Target, a DUF4939 domain-containing protein from Salvator merianae (possibly one domain of a longer protein): MRGCPEHAAGDHHPPMTSQEKPTPKLLLLPEKFDGSRDQLPAFLAQAQLYMQLRPEDFPSDHVKVAFLIGHLTGPAAKWAMPYLLQPSPLLANLNGFMQAMRETWGDPVQAETANRQVR
Starting binder, a 66-residue minibinder: DDDDEEWNYPILKSWLKEAEEALERLRKKKDHSGSSVPIEALENFIEIIKEALKELEKKIKKKKKK

Computed backbone of the complex, before any changes:
Amino acid sequence: MRGCPEHAAGDHHPPMTSQEKPTPKLLLLPEKFDGSRDQLPAFLAQAQLYMQLRPEDFPSDHVKVAFLIGHLTGPAAKWAMPYLLQPSPLLANLNGFMQAMRETWGDPVQAETANRQVR
Amino acid sequence: DDDDEEWNYPILKSWLKEAEEALERLRKKKDHSGSSVPIEALENFIEIIKEALKELEKKIKKKKKK
């Protein structure tokens, strides 16, 4: 080996240049959600589309919410843990869980107290 | 409330069972060669919920340490 080619591994650069995901399969949940607020709308839209295209794979909201939770990492995964330790009806409801994510990571100004008649 | 952990434990066990059943169905599908995305997600969820169940078990045992 002509030289020490391990430069990529020991470089002082974090692997920020490893953008080697398969090209743009933006339609199919290629990456986990880590709490990046800019990514939340795309993450939720891709997840909903994926589940709508495969309804037989997702027979209940419990499985759908489990699917979402399995795509969380980093700060988002930490956020979800209290919901698991004290499971609430929101975890059995896909729309409720997604709304909790929007309230946590989304734009609070656009939430604008659009309190739908949910009483 | 001392019973919150005992109340939540069976709820999580039921959810775990449902996720495991869904995972088994996905692994048996032959027409979709991989369904790897939902399989990986459910495997991750199962790991996470098992850790939550362990935490609840520890809290229950500490409260009933007899």
């Amino acid at each position: 080996m002509r030289g020490c080619p391990e430069h990529a591994a020991g470089d002082h650069h974090p692997p920020m240049t490893s953008q080697e995901k398969p090209t743009p399969k933006l339609l199919l949940l290629p990456e986990k959600f880590d709490g990046s607020r800019d990514q939340l709308p795309a993450f939720l839209a891709q997840a909903q589309l994926y589940m709508q295209l495969r309804p037989e794979d997702f027979p209940s909201d419990h499985v759908k919410v489990a699917f979402l939770i399995g795509h969380l990492t980093g700060p988002a995964a930490k956020w979800a843990m209290p919901y698991l330790l004290q499971p609430s009806p929101l975890l059995a409801n896909l729309n409720g869980f997604m709304q909790a994510m929007r309230e946590t990571w989304g734009d609070p100004v656009q939430a604008e107290t659009a309190n739908r008649q949910v009483r | 409330d001392d019973d919150d952990e005992e109340w939540n434990y069976p709820i999580l066990k039921s959810w775990l069972k449902e996720a495991e059943e869904a995972l088994e169905r996905l692994r048996k599908k032959k027409d979709h060669s991989g369904s790897s995305v939902p399989i990986e997600a459910l495997e991750n969820f199962i790991e996470i919920i098992k850790e939550a169940l362990k935490e609840l078990e520890k809290k229950i045992k500490k409260k009933k340490k007899k």

Every structure here was predicted, and the effects on binding were judged from those models, not measured at the bench.

The site on the target was mostly apolar, with Val63, Val65, Ala66, Phe67, Ile69, Leu84, Leu85 and Pro87 at its heart. Around them lay more polar features: Tyr50, the acidic pair Glu56 and Asp57, Ser60, His62 and Lys32. The binder met this surface with two helices. On helix 1, Asn8, Ile11 and Leu12 lay near Leu84 to Pro87, Trp15 and Glu18 sat by His62, and Lys29, in the loop beyond, paired with the acids. On helix 2, Val37 and Pro38 met Tyr50 and Phe67, while Ala41, Leu42, Asn44 and Phe45 covered Ala66 to Gly70. This design was the first reference.

## Candidate 1: positions 8 and 12

The swaps were leucine in place of Asn8 and arginine in place of Leu12. Asn8 had hydrogen-bonded to the backbone of the target's Leu85 and rested on Pro87; Leu12 had packed against Leu84 and Pro87. Predicted affinity fell sharply, and the reference stayed as it was. The model settled on no reliable pose, so there were no new contacts to read. Arginine brought a charge to an apolar patch, a plausible cause, but the two swaps came together.

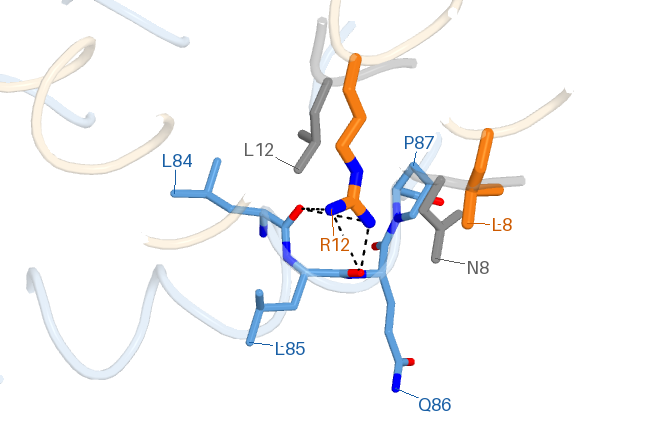
Leucine in place of Asn8 and arginine in place of Leu12, new side chains in orange and old in gray, near the target's Leu84, Leu85, Gln86 and Pro87 in blue. Dashes in these pictures mark polar contacts in a single prediction; the text goes by what most predictions agree on, which may be fewer bonds.

## Candidate 2: positions 45 and 56

Glutamate in place of Phe45 was paired with isoleucine in place of Leu56. Phe45 had packed against the target's Ala66 and Ile69, whereas Leu56 made only light contact with Leu85. The modelled interface deteriorated badly, and neither swap was kept. Again no dependable pose emerged. An acidic group facing apolar Ala66 and Ile69 is the likelier problem, since the other swap merely exchanged one apolar side chain for another.

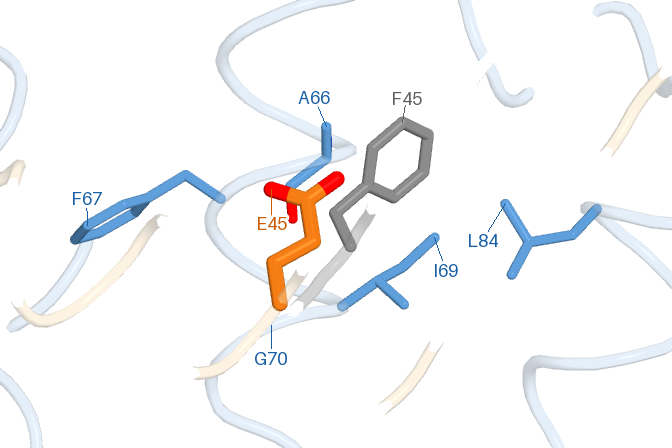
Glutamate in place of Phe45, near the target's Ala66, Phe67, Ile69, Gly70 and Leu84.

## Candidate 3: positions 18 and 44

Here lysine stood in place of Glu18 and arginine in place of Asn44. Glu18 had hydrogen-bonded to the target's Ser60 and His62 and packed on His62. Asn44 had packed on Gly70 and hydrogen-bonded to its backbone. Predicted affinity dropped by a large margin, and the reference was unchanged. Lys18 kept only the packing on His62. Arg44 held its contacts with Gly70 but sat close to the target's Lys32, where like charges would be expected to repel. Trp15 also lost its hydrogen bond to the His62 backbone, so the damage could not be pinned on one swap.

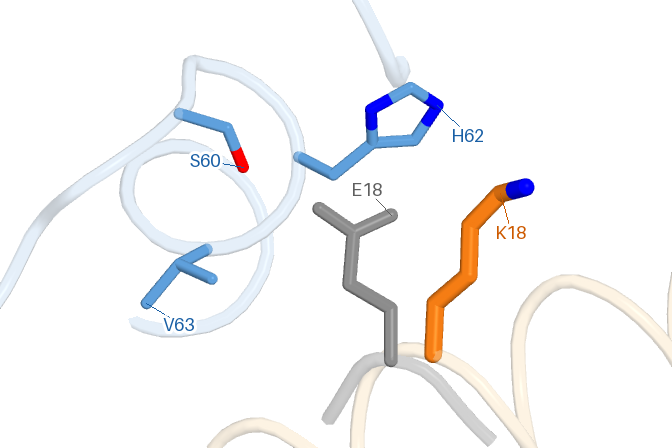
Lysine in place of Glu18, near the target's Ser60, His62 and Val63.

## Candidate 4: positions 38, 48 and 59

Three swaps on helix 2 were combined: threonine in place of Pro38, methionine in place of Ile48 and arginine in place of Lys59. Pro38 had packed on the target's Tyr50 and Phe67, Ile48 had made slight contact with Ile69, Met81 and Leu84, and Lys59 had touched nothing consistently. Predicted affinity rose, and all three swaps were carried forward into the reference. Thr38 hydrogen-bonded to Tyr50 and packed on Phe58 and Phe67, Met48 packed on Ile69, Ala77 and Leu84, and Arg59 reached Leu85 only lightly. The longer methionine probably filled its apolar surroundings better, though its share of the gain was not isolated.

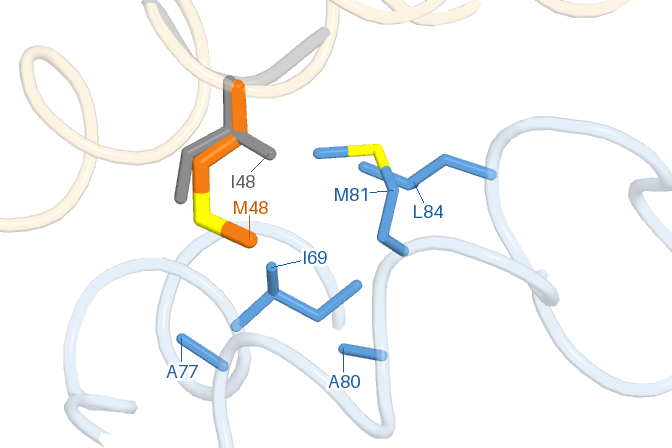
Methionine in place of Ile48, with the old binder laid onto the new pose, near the target's Ile69, Ala77, Ala80, Met81 and Leu84.

## Candidate 5: positions 8, 30 and 45

This candidate carried aspartate in place of Asn8, arginine in place of Lys30 and methionine in place of Phe45. Asn8 still bonded to the Leu85 backbone and lay on Pro87, Lys30 had no steady partner, and Phe45 covered the target's Ala66 and Ile69. The modelled interface collapsed, and the reference stood. With no trustworthy pose, the contacts do not explain the loss. Methionine is apolar but lacks the aromatic ring, and aspartate added a charge; either could have contributed.

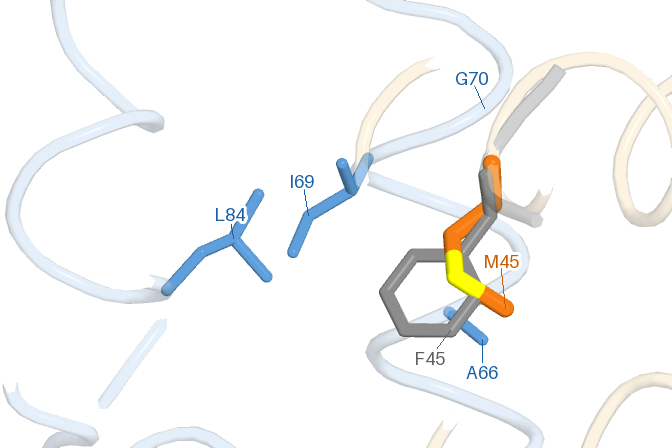
Methionine in place of Phe45, near the target's Ala66, Ile69, Gly70 and Leu84.

## Candidate 6: positions 35 and 37

Asparagine went in place of Ser35 and isoleucine in place of Val37. Ser35 had hydrogen-bonded to the target's Arg54; Val37 had lightly touched Leu28, Tyr50, Phe67 and His71. Predicted affinity barely moved, and the swaps were not adopted. Ile37 packed more firmly on Tyr50 and Phe67, while Asn35 only grazed Asp57. The added apolar contact may have offset the lost hydrogen bond.

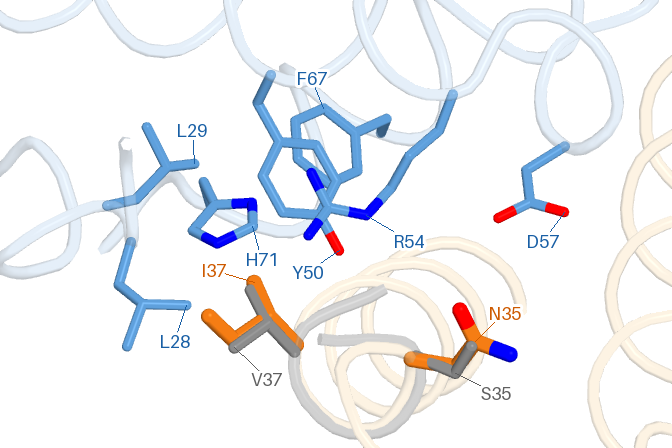
Isoleucine in place of Val37 and asparagine in place of Ser35, near the target's Leu28, Leu29, Tyr50, Arg54, Asp57, Phe67 and His71.

## Candidate 7: positions 15 and 32

The swaps were isoleucine in place of Trp15 and serine in place of His32. Trp15 had packed on the target's His62, Val65, Ile69 and Leu84 and hydrogen-bonded to the His62 backbone; His32 had no steady contact. For all that, predicted affinity was about level, and the reference was retained. Ile15 packed on His62 and Pro87, and Ser32 touched nothing. Elsewhere, Asn8 gained a hydrogen bond to the Gln86 backbone and Val37 packed on Tyr50, which may have made up for the smaller side chain.

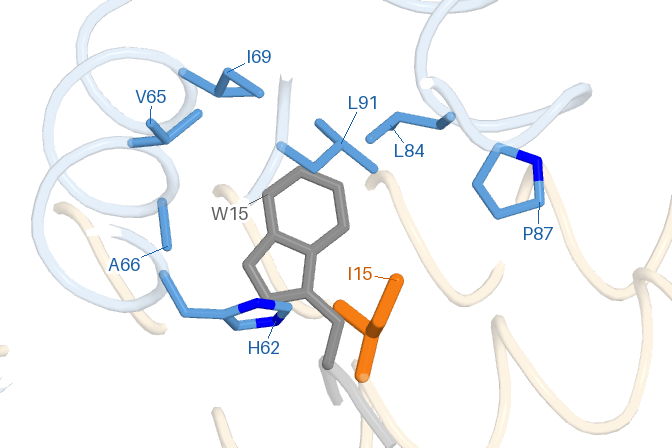
Isoleucine in place of Trp15, near the target's His62, Val65, Ala66, Ile69, Leu84, Pro87 and Leu91.

## Candidate 8: positions 19 and 33

Valine took the place of Ala19, and arginine the place of Ser33. Neither old residue had a steady contact with the target. The modelled interface improved, and both swaps joined the reference. Val19 now packed on Ala66, while Arg33 still met nothing. Val37 also packed on Tyr50 and Phe67, and the backbone of Thr38 hydrogen-bonded to Tyr50. A slightly larger apolar side chain facing Ala66 is a reasonable explanation, though not an isolated one.

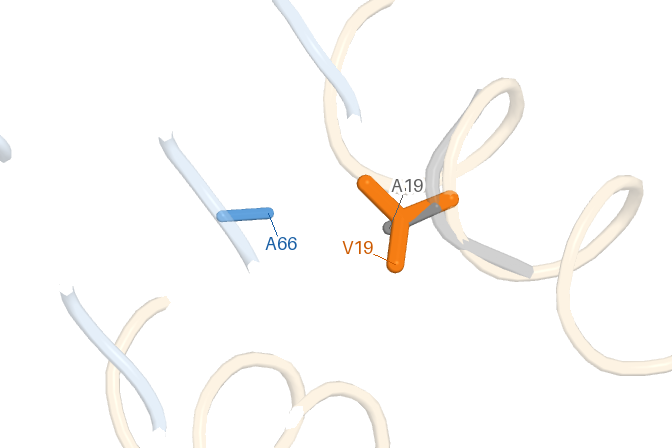
Valine in place of Ala19, near the target's Ala66.

## Candidate 9: positions 8, 26 and 56

Leucine replaced Asn8, valine replaced Leu26 and isoleucine replaced Leu56. In the reference, Asn8 bonded to the Leu85 backbone and packed on Pro87, Leu26 lay on the target's Asp57, and Leu56 on Leu85. Predicted affinity was essentially unchanged, so the reference held. Leu8 packed on Leu85 and Gln86, while Val26 and Ile56 kept their predecessors' contacts. Asp4 gained Pro87 and Trp15 gained Ala92, but Ile11 and Leu12 lost their packing on Pro87. These shifts may have cancelled out.

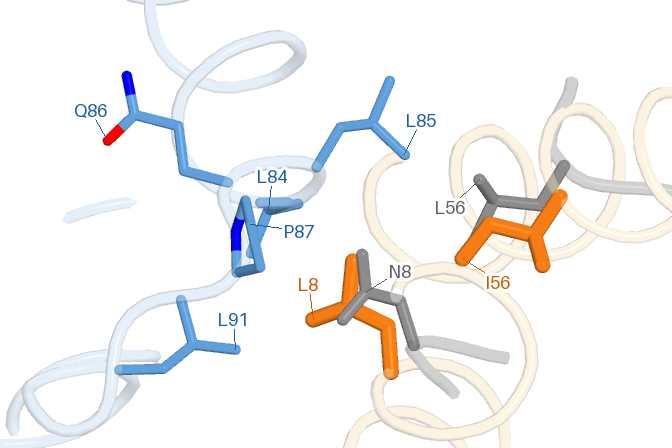
Leucine in place of Asn8 and isoleucine in place of Leu56, near the target's Leu84, Leu85, Gln86, Pro87 and Leu91.

## Candidate 10: positions 22, 42 and 44

This trio was valine in place of Ala22, tyrosine in place of Leu42 and threonine in place of Asn44. Ala22 had packed on the target's Val63; Leu42 on Val63, Ala66 and Phe67; Asn44 on Gly70, with a hydrogen bond to its backbone. Predicted affinity fell, and none of the three was kept. Val22 added Pro59, and Tyr42 gained Phe58 and a hydrogen bond to the Asp57 backbone but lost Ala66. Thr44 lost its hydrogen bond, as did Ser35. The bulkier tyrosine may have fitted poorly beside Ala66, though its partners share the doubt.

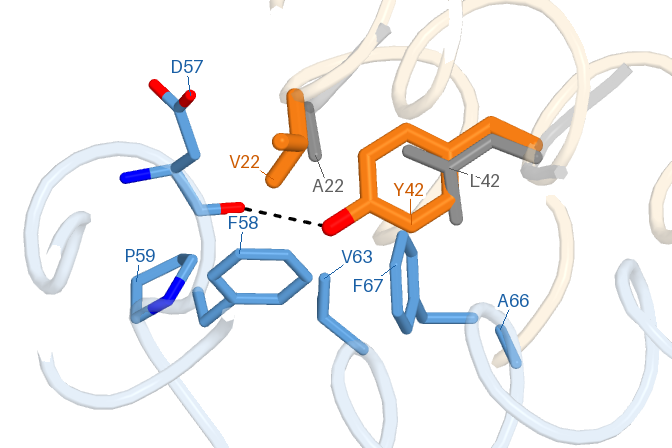
Tyrosine in place of Leu42 and valine in place of Ala22, near the target's Asp57, Phe58, Pro59, Val63, Ala66 and Phe67.

## Candidate 11: positions 12 and 15

Arginine in place of Leu12 was joined by isoleucine in place of Trp15. Leu12 had packed on the target's Leu84 and Pro87, and Trp15 on His62, Val65, Ile69 and Leu84, with its bond to the His62 backbone. The modelled interface deteriorated, leaving the reference in place. Arg12 hydrogen-bonded to the Leu85 backbone and stayed on Pro87; Ile15 kept His62 and met Leu91. Ile15 had cost little in candidate 7, so suspicion falls on the charge at position 12, without proof.

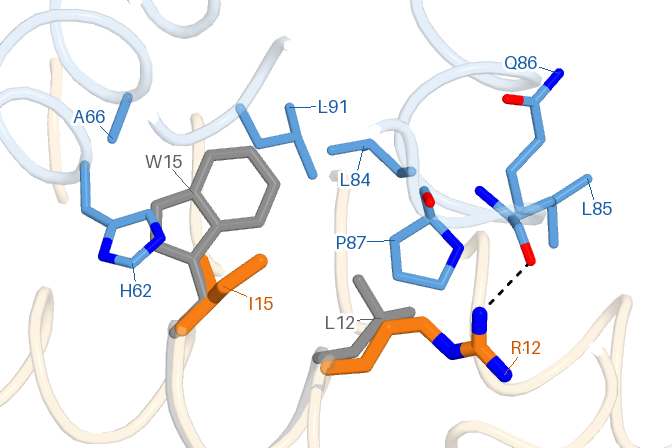
Isoleucine in place of Trp15 and arginine in place of Leu12, near the target's His62, Ala66, Leu84, Leu85, Gln86, Pro87 and Leu91.

## Candidate 12: positions 38 and 42

Valine was placed at Thr38 and tyrosine at Leu42. Thr38 had hydrogen-bonded to the target's Tyr50 and Asp57, and Leu42 had packed on Val63, Ala66 and Phe67. Predicted affinity decreased, and the swaps were dropped. Val38 packed on Tyr50, Phe58 and Phe67 but made no hydrogen bonds. Tyr42 bonded to the Asp57 backbone and again lost Ala66. Valine cannot replace threonine's side-chain hydrogen bonds, which may be part of the cost.

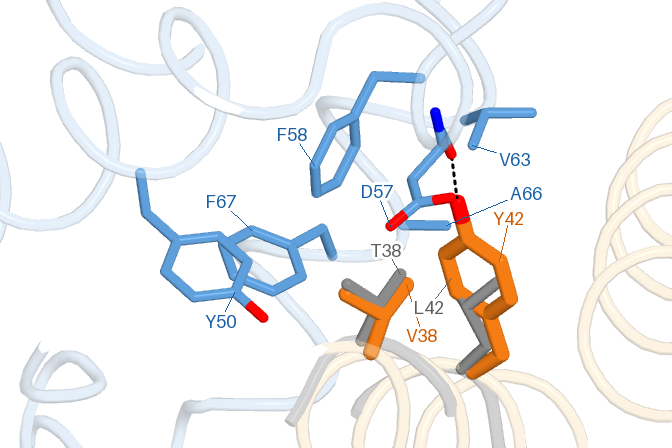
Valine in place of Thr38 and tyrosine in place of Leu42, near the target's Tyr50, Asp57, Phe58, Val63, Ala66 and Phe67.

## Candidate 13: positions 26 and 29

Lysine in place of Leu26 came with arginine in place of Lys29. Leu26 had packed on the target's Asp57, and Lys29 had formed a salt bridge with Glu56. No real change in predicted affinity followed, and the reference remained. Lys26 and Arg29 both formed salt bridges with Asp57, but Ser35 and Thr38 lost hydrogen bonds nearby. The new charge pairing suited the acids, yet was perhaps offset by those losses.

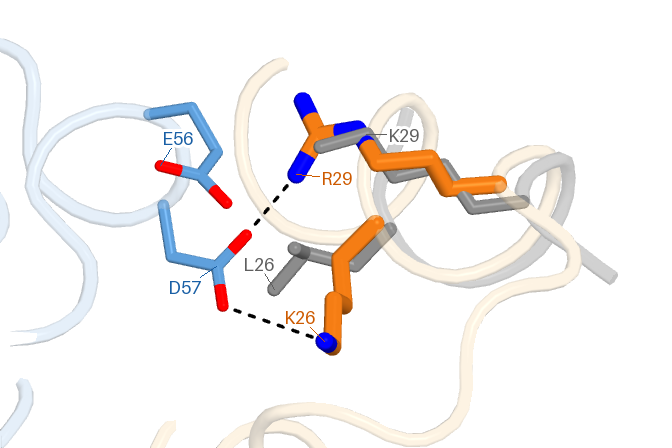
Arginine in place of Lys29 and lysine in place of Leu26, near the target's Glu56 and Asp57.

## Candidate 14: positions 41, 42 and 49

Phenylalanine replaced both Ala41 and Leu42, and leucine replaced Ile49. Ala41 had packed on the target's Phe67 and Gly70, Leu42 on Val63, Ala66 and Phe67, and Ile49 had only brushed Leu84. Predicted affinity went down, and the reference was kept. Phe41 spread onto Lys32 and His71, Phe42 gained Phe58 but lost Ala66, and Leu49 changed nothing. Ser35 lost its hydrogen bonds. The extra aromatic bulk probably crowded the helix, but the two phenylalanines cannot be separated.

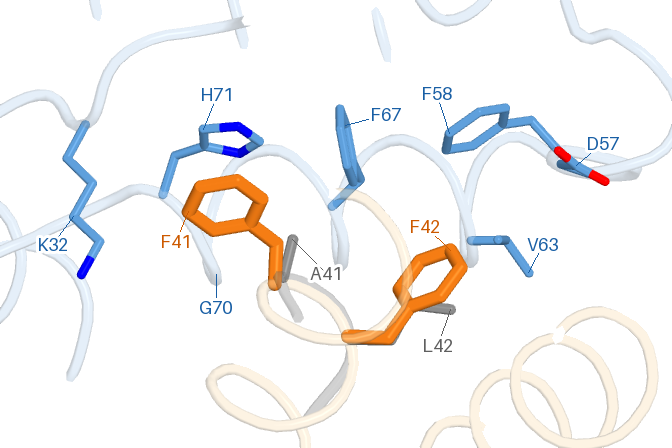
Phenylalanine in place of Ala41 and of Leu42, near the target's Lys32, Asp57, Phe58, Val63, Phe67, Gly70 and His71.

## Candidate 15: positions 15, 26 and 35

Isoleucine in place of Trp15, valine in place of Leu26 and asparagine in place of Ser35 were combined. Trp15 held its broad contacts around the target's His62, Leu26 lay on Asp57, and Ser35 hydrogen-bonded to Arg54 and Asp57. Predicted affinity stayed about where it was, and the reference did not change. Ile15 packed on His62 and Leu91, Val26 stayed on Asp57, and Asn35 barely met Tyr50. Asn8 gained a hydrogen bond to the Gln86 backbone, and Phe45 reached Leu84, which may have balanced the losses.

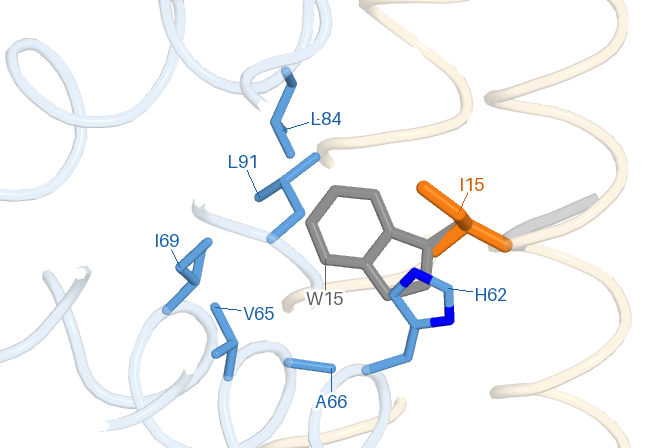
Isoleucine in place of Trp15, near the target's His62, Val65, Ala66, Ile69, Leu84 and Leu91.

## Candidate 16: positions 8 and 35

Leucine in place of Asn8 was tried with threonine in place of Ser35. Asn8 had bonded to the Leu85 backbone and packed on the target's Pro87; Ser35 had bonded to Arg54 and Asp57. Predicted affinity increased, and both swaps entered the reference. Leu8 packed on Leu85 and Gln86, and Thr35 just touched Asp57. Asp4 and Trp7 now packed on Pro87, with Trp7 also on Ser88, although Ile11 and Leu12 lost contacts there. An apolar residue at position 8 suits this apolar stretch, but the pair was not separated.

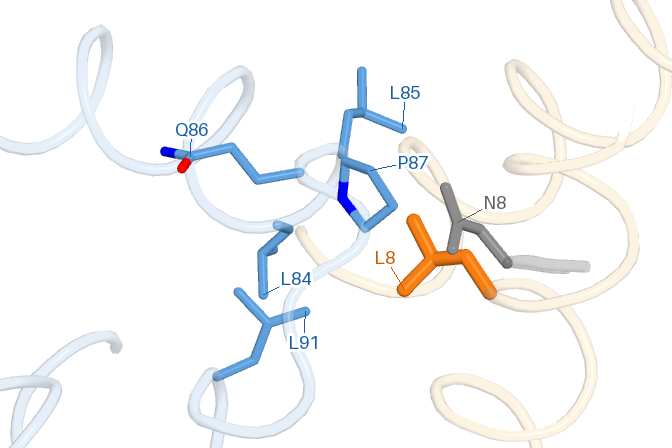
Leucine in place of Asn8, near the target's Leu84, Leu85, Gln86, Pro87 and Leu91.

## Candidate 17: positions 15, 42 and 64

The swaps were isoleucine in place of Trp15, phenylalanine in place of Leu42 and leucine in place of Lys64. Trp15 now also touched the target's Leu91 and Ala92, Leu42 packed on Val63, Ala66 and Phe67, and Lys64 had no steady contact. The modelled interface worsened, and nothing was carried over. Ile15 kept only His62 and Leu91, Phe42 exchanged Ala66 for Phe58, and Leu64 touched nothing. Asp4 and Trp7 lost Pro87. The smaller side chain at 15 and the bulkier one at 42 may both have contributed.

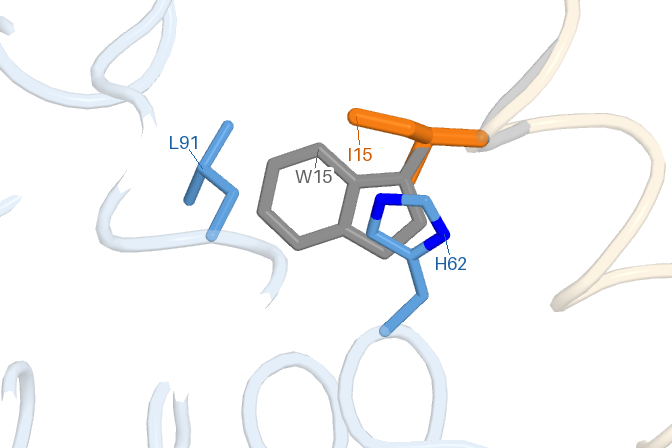
Isoleucine in place of Trp15, with the old binder laid onto the new pose, near the target's His62 and Leu91.

## Candidate 18: positions 12, 15 and 42

Arginine in place of Leu12, isoleucine in place of Trp15 and phenylalanine in place of Leu42 were made together. Leu12 had only light contact with the target's Leu84 and Leu91, while Trp15 and Leu42 held the contacts just described. Predicted affinity declined, and the reference stood. Arg12 hydrogen-bonded to the backbones of Tyr83, Leu84 and Gln86, but Ile15 kept only His62 and Leu91, and Phe42 again lost Ala66. Asp4 and Trp7 also gave up contacts. Arginine's new hydrogen bonds evidently did not outweigh the combined losses.

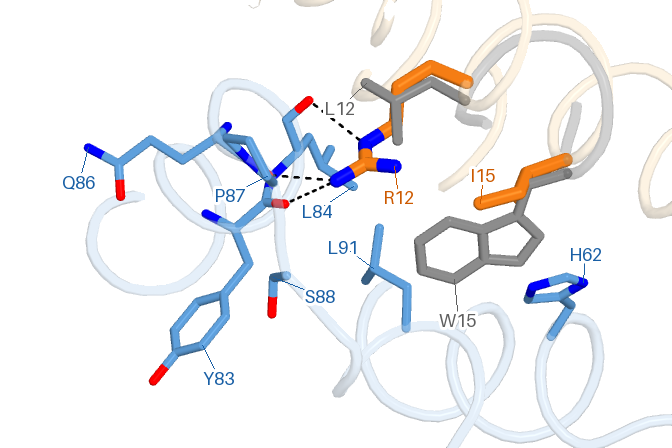
Isoleucine in place of Trp15 and arginine in place of Leu12, near the target's His62, Tyr83, Leu84, Gln86, Pro87, Ser88 and Leu91.

## The final design

The overall best was candidate 16, which differed from the start by Leu8, Val19, Arg33, Thr35, Thr38, Met48 and Arg59. Its predicted affinity was far higher than the starting design's, and its modelled pose was a confident one.

Final binder: DDDDEEWLYPILKSWLKEVEEALERLRKKKDHRGTSVTIEALENFIEMIKEALKELEKRIKKKKKK

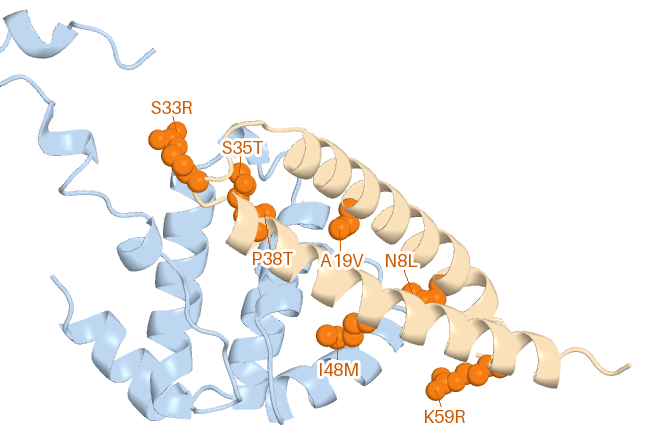
The whole final complex, with the target in pale blue, the binder in pale orange and the side chains that differ from the start as orange spheres.

## What this target wants from a binder

The predictions favor an apolar core with a few well-placed polar contacts at its edge. On helix 1, position 8 did well as leucine against Leu85 and Gln86, although the same swap was neutral in other company. Valine at 19 suited Ala66. Tryptophan at 15 made the broadest contacts, but isoleucine was tolerated in two combinations, so the ring looks useful rather than essential. Position 26 accepted leucine, valine or lysine, and a basic residue at 29 suited Glu56 and Asp57.

On helix 2, leucine at 42 is the clearest preference: tyrosine or phenylalanine there lost Ala66 and accompanied a decline every time, though always with other swaps. Phenylalanine at 45 is worth keeping, since the candidates with glutamate or methionine both failed badly. Threonine at 38 offered Tyr50 a hydrogen bond, and methionine at 48 filled the space by Ile69. Asparagine at 44 served Gly70; arginine and threonine there both appeared in weaker candidates.

The predictions advise against arginine at position 12, which featured in three declines, even when it found hydrogen bonds. They also caution against a basic residue at 18, or near the target's Lys32, and against extra aromatic bulk at 41. None of these was tested alone, so each is a lean rather than a rule. Positions 33 and 59 made little or no contact, and their swaps may simply have come along with more useful ones.